Fitting a nanobody to a flavodoxin-like domain-containing protein

A helical threonine, offering both a methyl group and a hydroxyl, sits at the heart of this site, among charged and hydrophobic neighbours. It belongs to the target, a flavodoxin-like domain-containing protein from Bacillota, possibly shown here as a single domain.

Target sequence: MEHDINLNIHYTAPKEVWEKIDTVYLSMPYWAGDKNGPRWMGKDIDLWASVEPSGIQIAGTMPNDIWEGWYALLKKRLTEVLGYEIGEPEEGYDFKYFD

Starting binder, a nanobody (VHH): QWQLVESGGGLVQAGGSLRLSCTASGFTVSSRVMGWYRQTAGNEREWVAFILTDGTTLYADSVKGRFTISRDNAKNTVYLQMNSLKPEDTAVYYCATVVYSRGGRSLYWGQGTPVTVSS

Backbone model:
Amino acid sequence: MEHDINLNIHYTAPKEVWEKIDTVYLSMPYWAGDKNGPRWMGKDIDLWASVEPSGIQIAGTMPNDIWEGWYALLKKRLTEVLGYEIGEPEEGYDFKYFD
Amino acid sequence: QWQLVESGGGLVQAGGSLRLSCTASGFTVSSRVMGWYRQTAGNEREWVAFILTDGTTLYADSVKGRFTISRDNAKNTVYLQMNSLKPEDTAVYYCATVVYSRGGRSLYWGQGTPVTVSS
């Protein structure tokens, strides 16, 4: 039940965009803080986020039945705050560049 | 120096409405993410709503369509309008803002205002 995905959010996003992303991270179930980067933890749940050239990465472990709802909710909330459809570049979702 | 003071909680019948207020001092509510959390006995605080600096709002699914977060910059106050209240909305409601520190992001809280929704 390992997950490793990248989203179409480019690392060059400006500070105000990161503030919106951070707000979504805080809103998600299992939020465990960000002392060593954003983290979500619970029973059989250990997810983290990182910033990669291929897009924001969400990786770790989560039961698949919980993941389906959690990941859909993450993408929905990111879409709401960022104003463009958030998804995996490998599935045809284009990056938005802010410069 | 920062202070968040919640008010407006109380007892209300199911289907009723309340408006919670959170007055801030030490910072400007329009310059920061502001939010509401709630807590029932024996449970961790649950996120309810955020209002971002640009005015974008986010809601927990359990309250979407029933609760509205807003702010009045002249009064340095954030509101939570709670409509169509249900017994499961019974909780202590906390106003919050995000604080950035060396240990990462954390939440700065008010004292809380209790809300009881009777069936």
């Amino acid at each position: 039940m390992e997950h490793d995905i990248n989203l179409n959010i480019h690392y060059t996003a400006p500070k105000e965009v990161w503030e919106k992303i951070d707000t979504v991270y805080l809103s998600m179930p299992y939020w465990a803080g960000d002392k060593n980067g954003p983290r979500w933890m619970g029973k059989d749940i250990d997810l983290w986020a990182s910033v990669e050239p291929s897009g924001i990465q969400i990786a770790g472990t989560m039961p698949n039945d919980i993941w389906e709802g959690w990941y859909a909710l993450l993408k929905k909330r990111l879409t709401e705050v960022l104003g463009y459809e958030i998804g995996e570049p490998e599935e045809g979702y284009d990056f938005k560049y802010f410069d | 120096q920062w202070q968040l003071v919640e008010s407006g909680g109380g007892l209300v019948q199911a289907g009723g409405s309340l408006r919670l207020s959170c007055t801030a001092s030490g910072f400007t509510v329009s310059s920061r993410v502001m939010g509401w959390y709630r807590q029932t006995a024996g449970n961790e605080r649950e996120w309810v709503a955020f209002i971002l600096t640009d005015g974008t709002t986010l809601y927990a699914d359990s309250v979407k369509g029933r609760f509205t977060i807003s702010r009045d910059n002249a009064k340095n106050t954030v509101y939570l309008q709670m409509n169509s209240l249900k017994p499961e909305d019974t909780a202590v409601y906390y106003c919050a803002t995000v604080v950035y520190s060396r240990g990462g992001r954390s939440l700065y809280w008010g004292q809380g205002t209790p809300v009881t929704v009777s069936s």

All structures and outcomes here are computed, not measured, and real binding may differ. Residues are numbered sequentially along each chain, without an antibody numbering scheme. Each candidate makes one swap in the template, meaning the best design so far, and is compared with it.

1. True or false: with T56S in CDR2, the binder is no longer predicted to bind as well as the template. Prediction: False; it binds about as well. The binder's Thr56 rests against target Val81, whereas serine, a methyl group smaller, makes no lasting contact. Binder Leu58 gains contact with target Val24, which may offset the loss. The template keeps threonine.

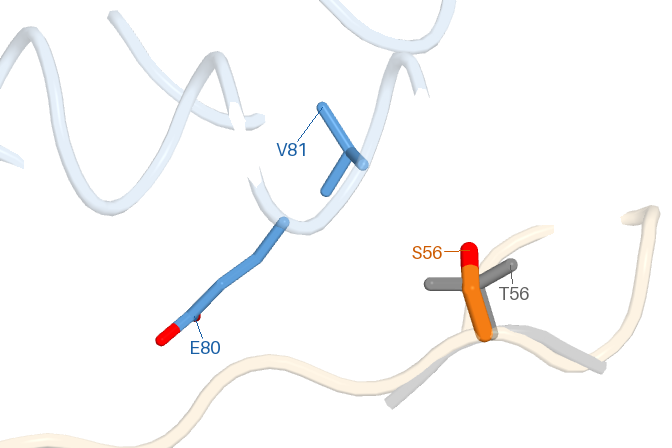
T56S is shown with the old side chain in gray, the new one in orange, and target Glu80 and Val81 in blue. Only one of the repeated predictions is pictured each time, with dashes for its possible hydrogen bonds; the discussion ignores those that don't recur across predictions.

2. Is the binder expected to be worse than the template after L58N in CDR2? Prediction: Yes, it binds worse. Leucine lies against target Arg77, Glu80 and Val81, while asparagine reaches only Val81. A polar amide probably suits the carbon stems of those charged residues poorly. New contacts elsewhere, including a salt bridge from binder Asp61 to target Lys76, do not appear to compensate, and leucine stays.

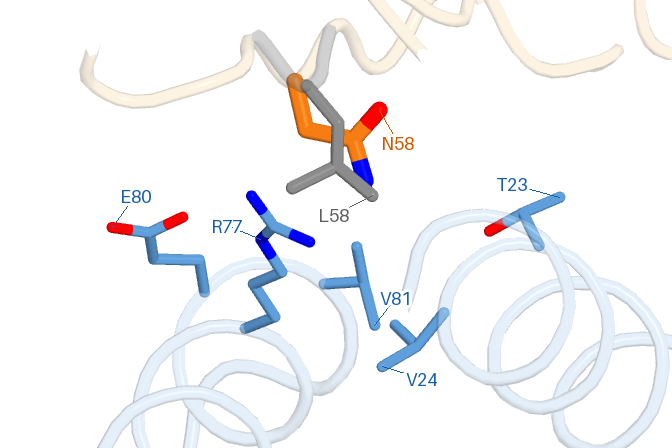
L58N is shown with target Thr23, Val24, Arg77, Glu80 and Val81.

3. Is modelled binding better after V98I in CDR3, or not? Prediction: Better, yes, and by a wide margin. Valine only grazes target Leu26, but isoleucine settles against both Thr23 and Leu26, so its extra carbon plausibly fills a gap. Binder Val33 also meets target Thr23, and binder Tyr100 gains a hydrogen bond to target Asp22, although binder Lys64 loses its salt bridge to target Glu80. This candidate becomes the template.

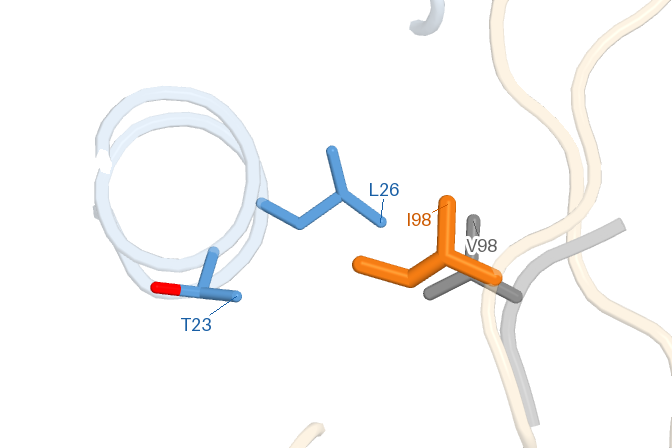
V98I is shown with target Thr23 and Leu26.

4. True or false: with L52R in CDR2, predicted binding falls below the template's. Prediction: True, it binds far less well. Leucine contacts target Lys20, Thr23 and Val81. With arginine the binder cannot be placed reliably, so there are no new contacts to interpret. A long, positive side chain may be hard to accommodate beside the target's positive Lys20. The swap is dropped.

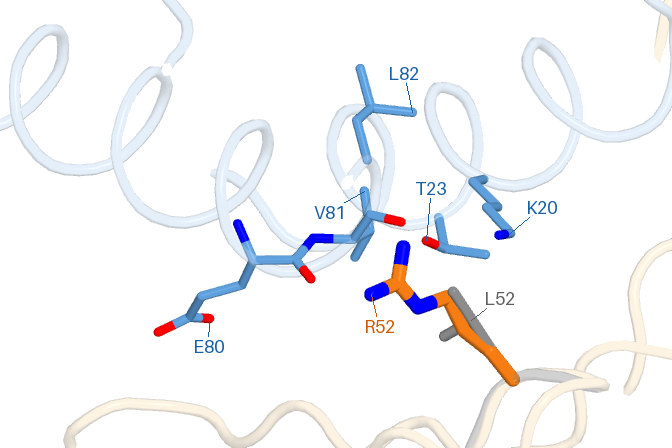
The L52R variant is laid onto the earlier design's pose, with target Lys20, Thr23, Glu80, Val81 and Leu82.

5. Is this a worse binder in the model after I98N in CDR3? Prediction: Yes, it binds much worse. Isoleucine sits against target Thr23 and Leu26, while the asparagine candidate has no dependable modelled arrangement. The two side chains are similar in size, which suggests that the trouble is a polar amide on a largely nonpolar patch. The template keeps isoleucine.

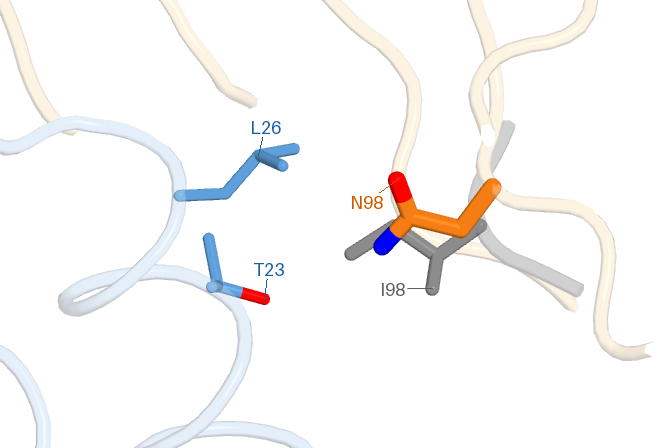
I98N is shown with target Thr23 and Leu26.

6. Is computed binding better after L52H in CDR2, or not? Prediction: Better, yes. Histidine keeps leucine's contacts with target Lys20, Thr23 and Val81 and adds a hydrogen bond to Thr23. Its compact ring seems to serve both the polar and nonpolar sides of that threonine. Binder Leu58 reaches target Val24 and binder Lys64 regains its salt bridge to target Glu80, while binder Ile98 lets go of target Thr23. L52H joins V98I in the template.

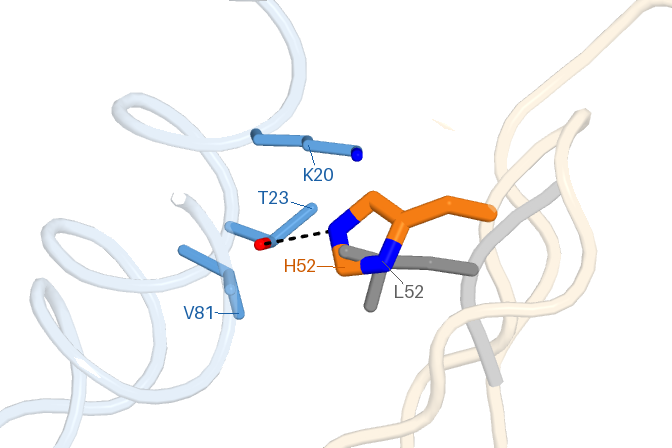
L52H is shown with target Lys20, Thr23 and Val81.

7. True or false: with I98F in CDR3, the binder is no longer expected to match the template. Prediction: True, it binds less well. Phenylalanine touches target Thr23 as well as Leu26, which isoleucine already reaches. However, binder Tyr100 loses its contact and hydrogen bond with target Asp22, and binder Leu107 leaves target Leu26. The bulky ring may displace the rest of CDR3. Isoleucine stays.

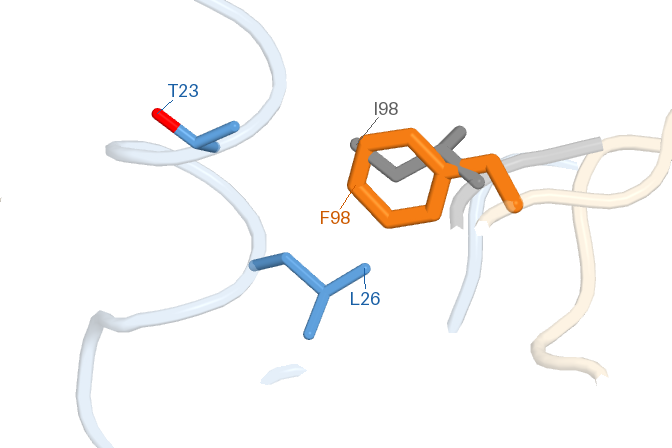
I98F is shown with target Thr23 and Leu26.

8. Is the binder predicted to be worse than the template after H52F in CDR2? Prediction: Yes, it binds worse. Phenylalanine covers target Lys20, Thr23 and Val81 as histidine does, but cannot make the hydrogen bond to Thr23, which is probably part of the cost. Binder Val33 and Leu58 also lose target Thr23 and Val24 respectively, and the hydrogen bond from binder Tyr100 to target Asp22 disappears. Histidine stays.

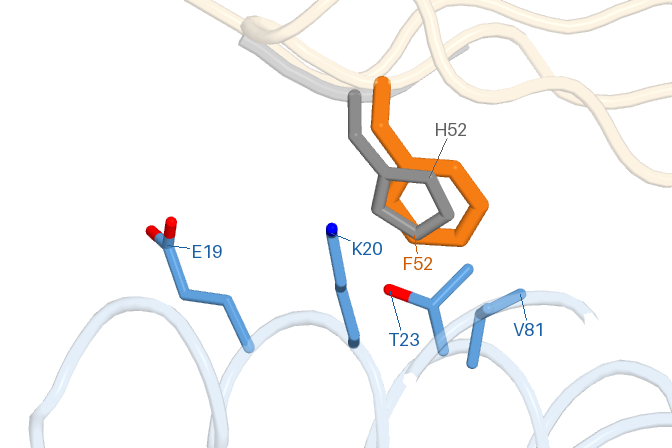
H52F is shown with target Glu19, Lys20, Thr23 and Val81.

9. Is predicted binding better after F50H in CDR2, or not? Prediction: It is not; it is far worse. Phenylalanine spans target Thr23 and Leu26, while histidine holds only Thr23. The smaller, more polar ring is likely a poor cover for this hydrophobic surface. Binder Ile98 picks up target Thr23, but binder Leu58 loses target Val24. The template is unchanged.

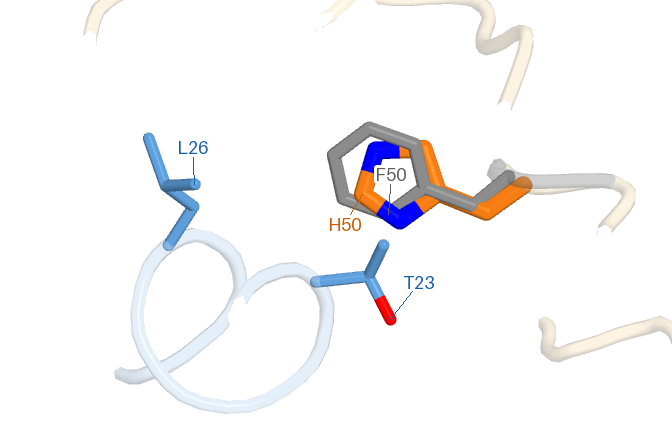
F50H is shown with target Thr23 and Leu26.

10. True or false: with H52Y in CDR2, modelled binding is weaker than the template's. Prediction: True, it binds less well. Tyrosine retains the contacts with target Lys20, Thr23 and Val81, and even a hydrogen bond to Thr23, so that bond alone is not enough. Its larger ring may shift its neighbours: binder Phe50 loses target Leu26 and binder Leu58 loses target Val24, although binder Arg105 gains target Pro38. Histidine is kept.

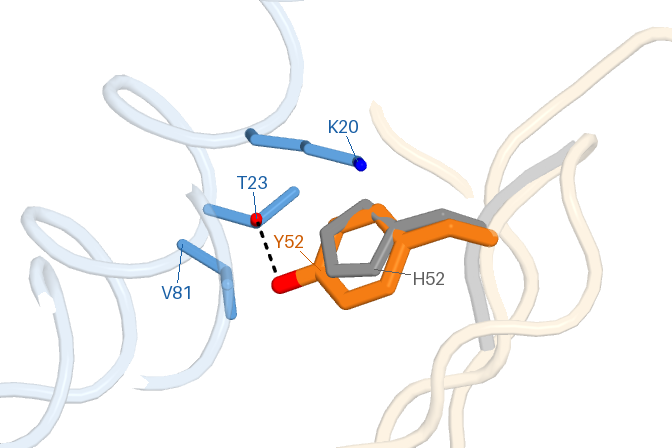
H52Y is shown with target Lys20, Thr23 and Val81.

11. Is the binder expected to be worse after D54W in CDR2? Prediction: Yes, it binds worse. Aspartate forms a salt bridge with target Lys20, whereas tryptophan leans on target Glu16 instead. Target Glu19 gains contacts with binder Val33 and His52 and a backbone hydrogen bond with binder Thr53. The charge pair appears to be worth more than these additions, and aspartate stays.

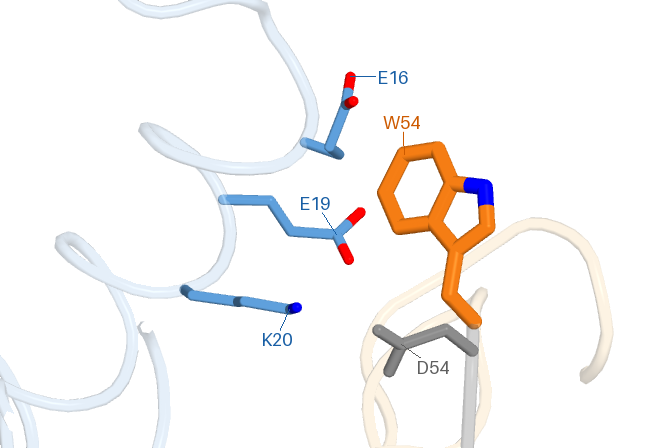
D54W is shown with target Glu16, Glu19 and Lys20.

12. Is modelled binding better after I98L in CDR3, or not? Prediction: Better, yes. Isoleucine presses against target Leu26, while leucine only brushes Glu19, Asp22, Thr23 and Leu26, so its own contacts do not explain the gain. Moving the branch point away from the backbone may help the loop settle, since binder Tyr100 now meets target Glu19 and binder Arg105 meets target Pro38. The template now carries His52 and Leu98.

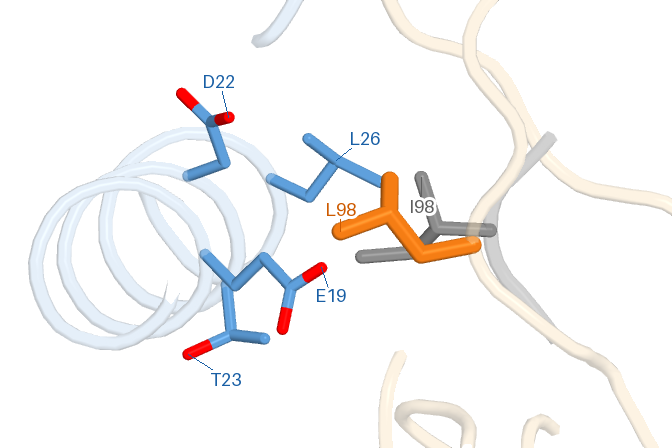
I98L is shown with target Glu19, Asp22, Thr23 and Leu26.

13. True or false: with G103D in CDR3, the binder is no longer predicted to bind as well as the template. Prediction: False; it binds about as well. Glycine and aspartate both merely skim target Asp34 and Lys35, so the new charge probably has no close partner. Binder Leu58 loses target Glu80 and binder Arg105 loses target Trp31, at no evident cost. The template keeps glycine.

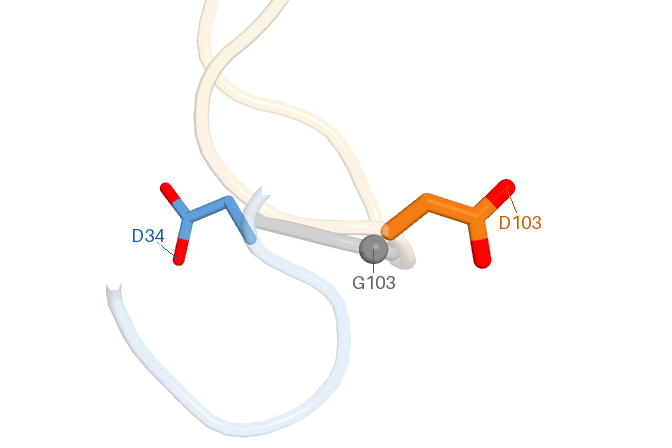
G103D is shown with target Asp34.

14. Is this a worse binder in the model after F50H, now that the template carries Leu98? Prediction: Yes, it binds far worse. Histidine again keeps target Thr23 but gives up Leu26, and binder Leu58 again loses target Val24. A new salt bridge from binder Asp61 to target Lys76 seems no substitute for the hydrophobic contact. Phenylalanine stays.

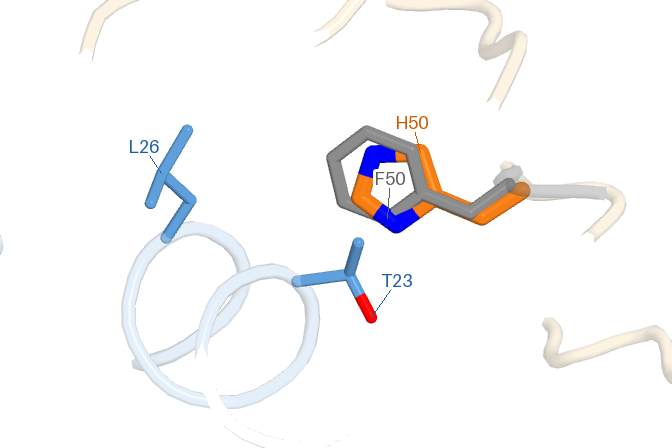
F50H is shown with target Thr23 and Leu26.

15. Is computed binding better after F50Q in CDR2, or not? Prediction: No, it is much worse. The ring that covers target Thr23 and Leu26 is gone, and the binder's placement is too uncertain to assign contacts to glutamine. Together with the histidine results, this suggests that the position needs a large nonpolar side chain. The swap is dropped.

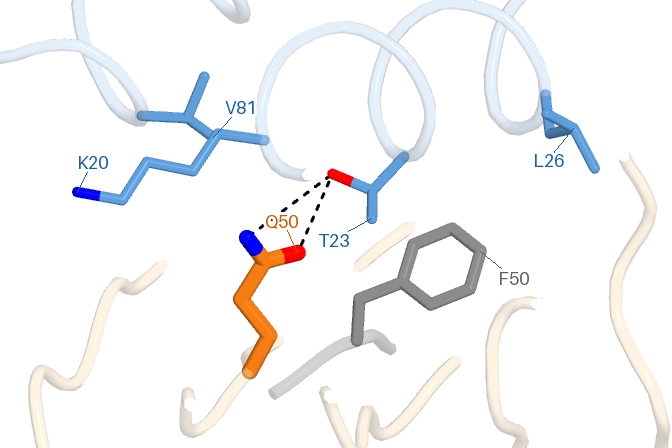
F50Q is shown with target Lys20, Thr23, Leu26 and Val81.

16. True or false: with H52F made in the Leu98 template, predicted binding weakens. Prediction: True, it binds far less well. Phenylalanine again touches target Lys20, Thr23 and Val81 without histidine's hydrogen bond. Binder Val33, Leu58 and Tyr100 lose target Thr23, Val24 and Glu19 respectively. The penalty is larger than in candidate 8, perhaps because the fit of this CDR3 depends more on histidine, which is retained.

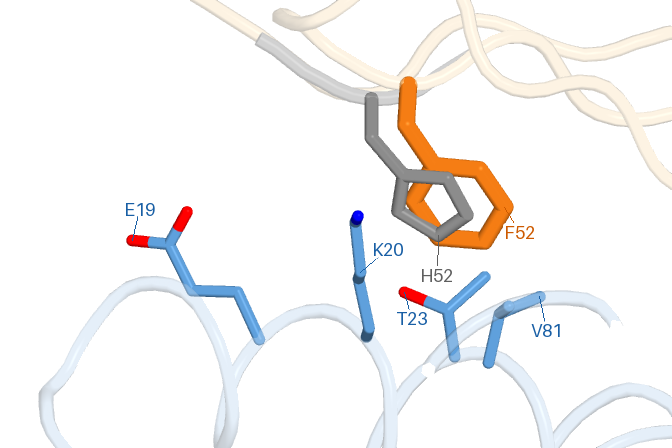
H52F is shown with target Glu19, Lys20, Thr23 and Val81.

17. Is the binder expected to be worse than the current template after L58N? Prediction: Yes, it binds worse. Leucine here lies across target Val24, Arg77, Glu80 and Val81, and asparagine keeps only Val81. Binder Leu98 gains firmer contact with target Glu19, but binder Phe50 loses target Leu26 and binder His52 loses its hydrogen bond to target Thr23. Leu58 may therefore help seat the binder's CDR2, and it stays.

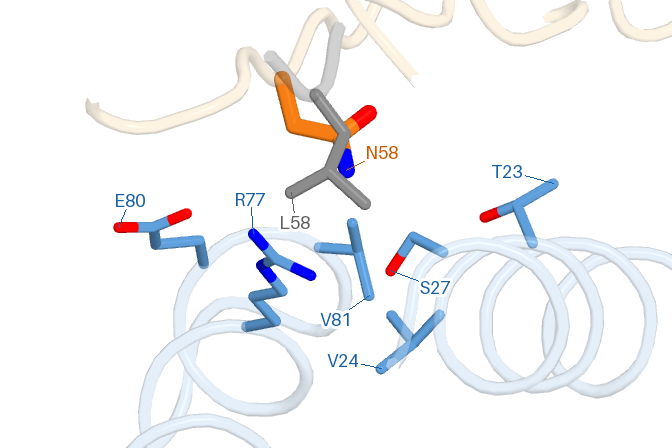
L58N is shown with target Thr23, Val24, Ser27, Arg77, Glu80 and Val81.

18. Is predicted binding better after Y100F in CDR3, or not? Prediction: It is not; it is worse. Tyrosine rests on target Glu19 and Asp22 and forms a hydrogen bond to Asp22. Phenylalanine, lacking only the hydroxyl, holds no consistent contact, which suggests that the hydroxyl anchors the ring on this acidic patch. Binder Arg105 also loses target Trp31. Tyrosine stays.

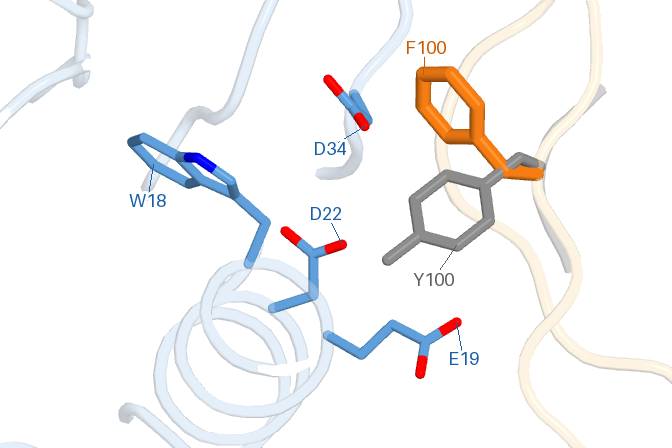
Y100F is shown with target Trp18, Glu19, Asp22 and Asp34.

The best design overall is candidate 12, which differs from the start by L52H and V98L. It is predicted to bind far better than the starting nanobody, and its interface is modelled with confidence.

Final sequence: QWQLVESGGGLVQAGGSLRLSCTASGFTVSSRVMGWYRQTAGNEREWVAFIHTDGTTLYADSVKGRFTISRDNAKNTVYLQMNSLKPEDTAVYYCATLVYSRGGRSLYWGQGTPVTVSS

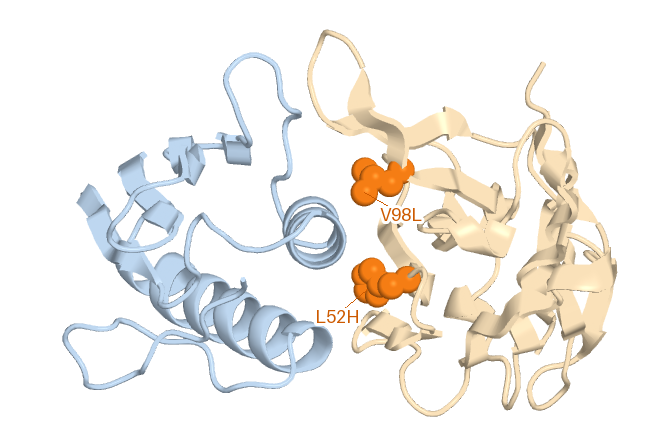
The whole final complex is shown with the target in pale blue, the binder in pale orange, and the side chains that differ from the start as orange spheres.

What does this target want from a binder? The predictions favor nonpolar cover for target Thr23 and Leu26, with a well-placed polar partner for the threonine. Binder Phe50 supplies the cover, and histidine or glutamine there carries a large predicted cost. At binder position 52, compact, hydrogen-bonding histidine is favored over leucine, phenylalanine, tyrosine and arginine. Binder position 98 does best with a medium-sized aliphatic side chain, leucine ahead of isoleucine; valine seems too small, phenylalanine too bulky and asparagine too polar.

Around that core, the predictions favor binder Leu58 against target Val24, Arg77, Glu80 and Val81, binder Asp54 paired with target Lys20, and the hydroxyl of binder Tyr100 on target Asp22. Binder Arg105 forms salt bridges with target Asp22 and Asp34, and binder Trp47 contacts target Ser27 and Arg77, though no candidate tests either. Binder positions 56 and 103 each tolerate the one swap tried. The changes to avoid, by these predictions, are making the hydrophobic positions polar, enlarging side chains where a smaller one already fits, and giving up the polar links to target Lys20, Asp22 and Thr23.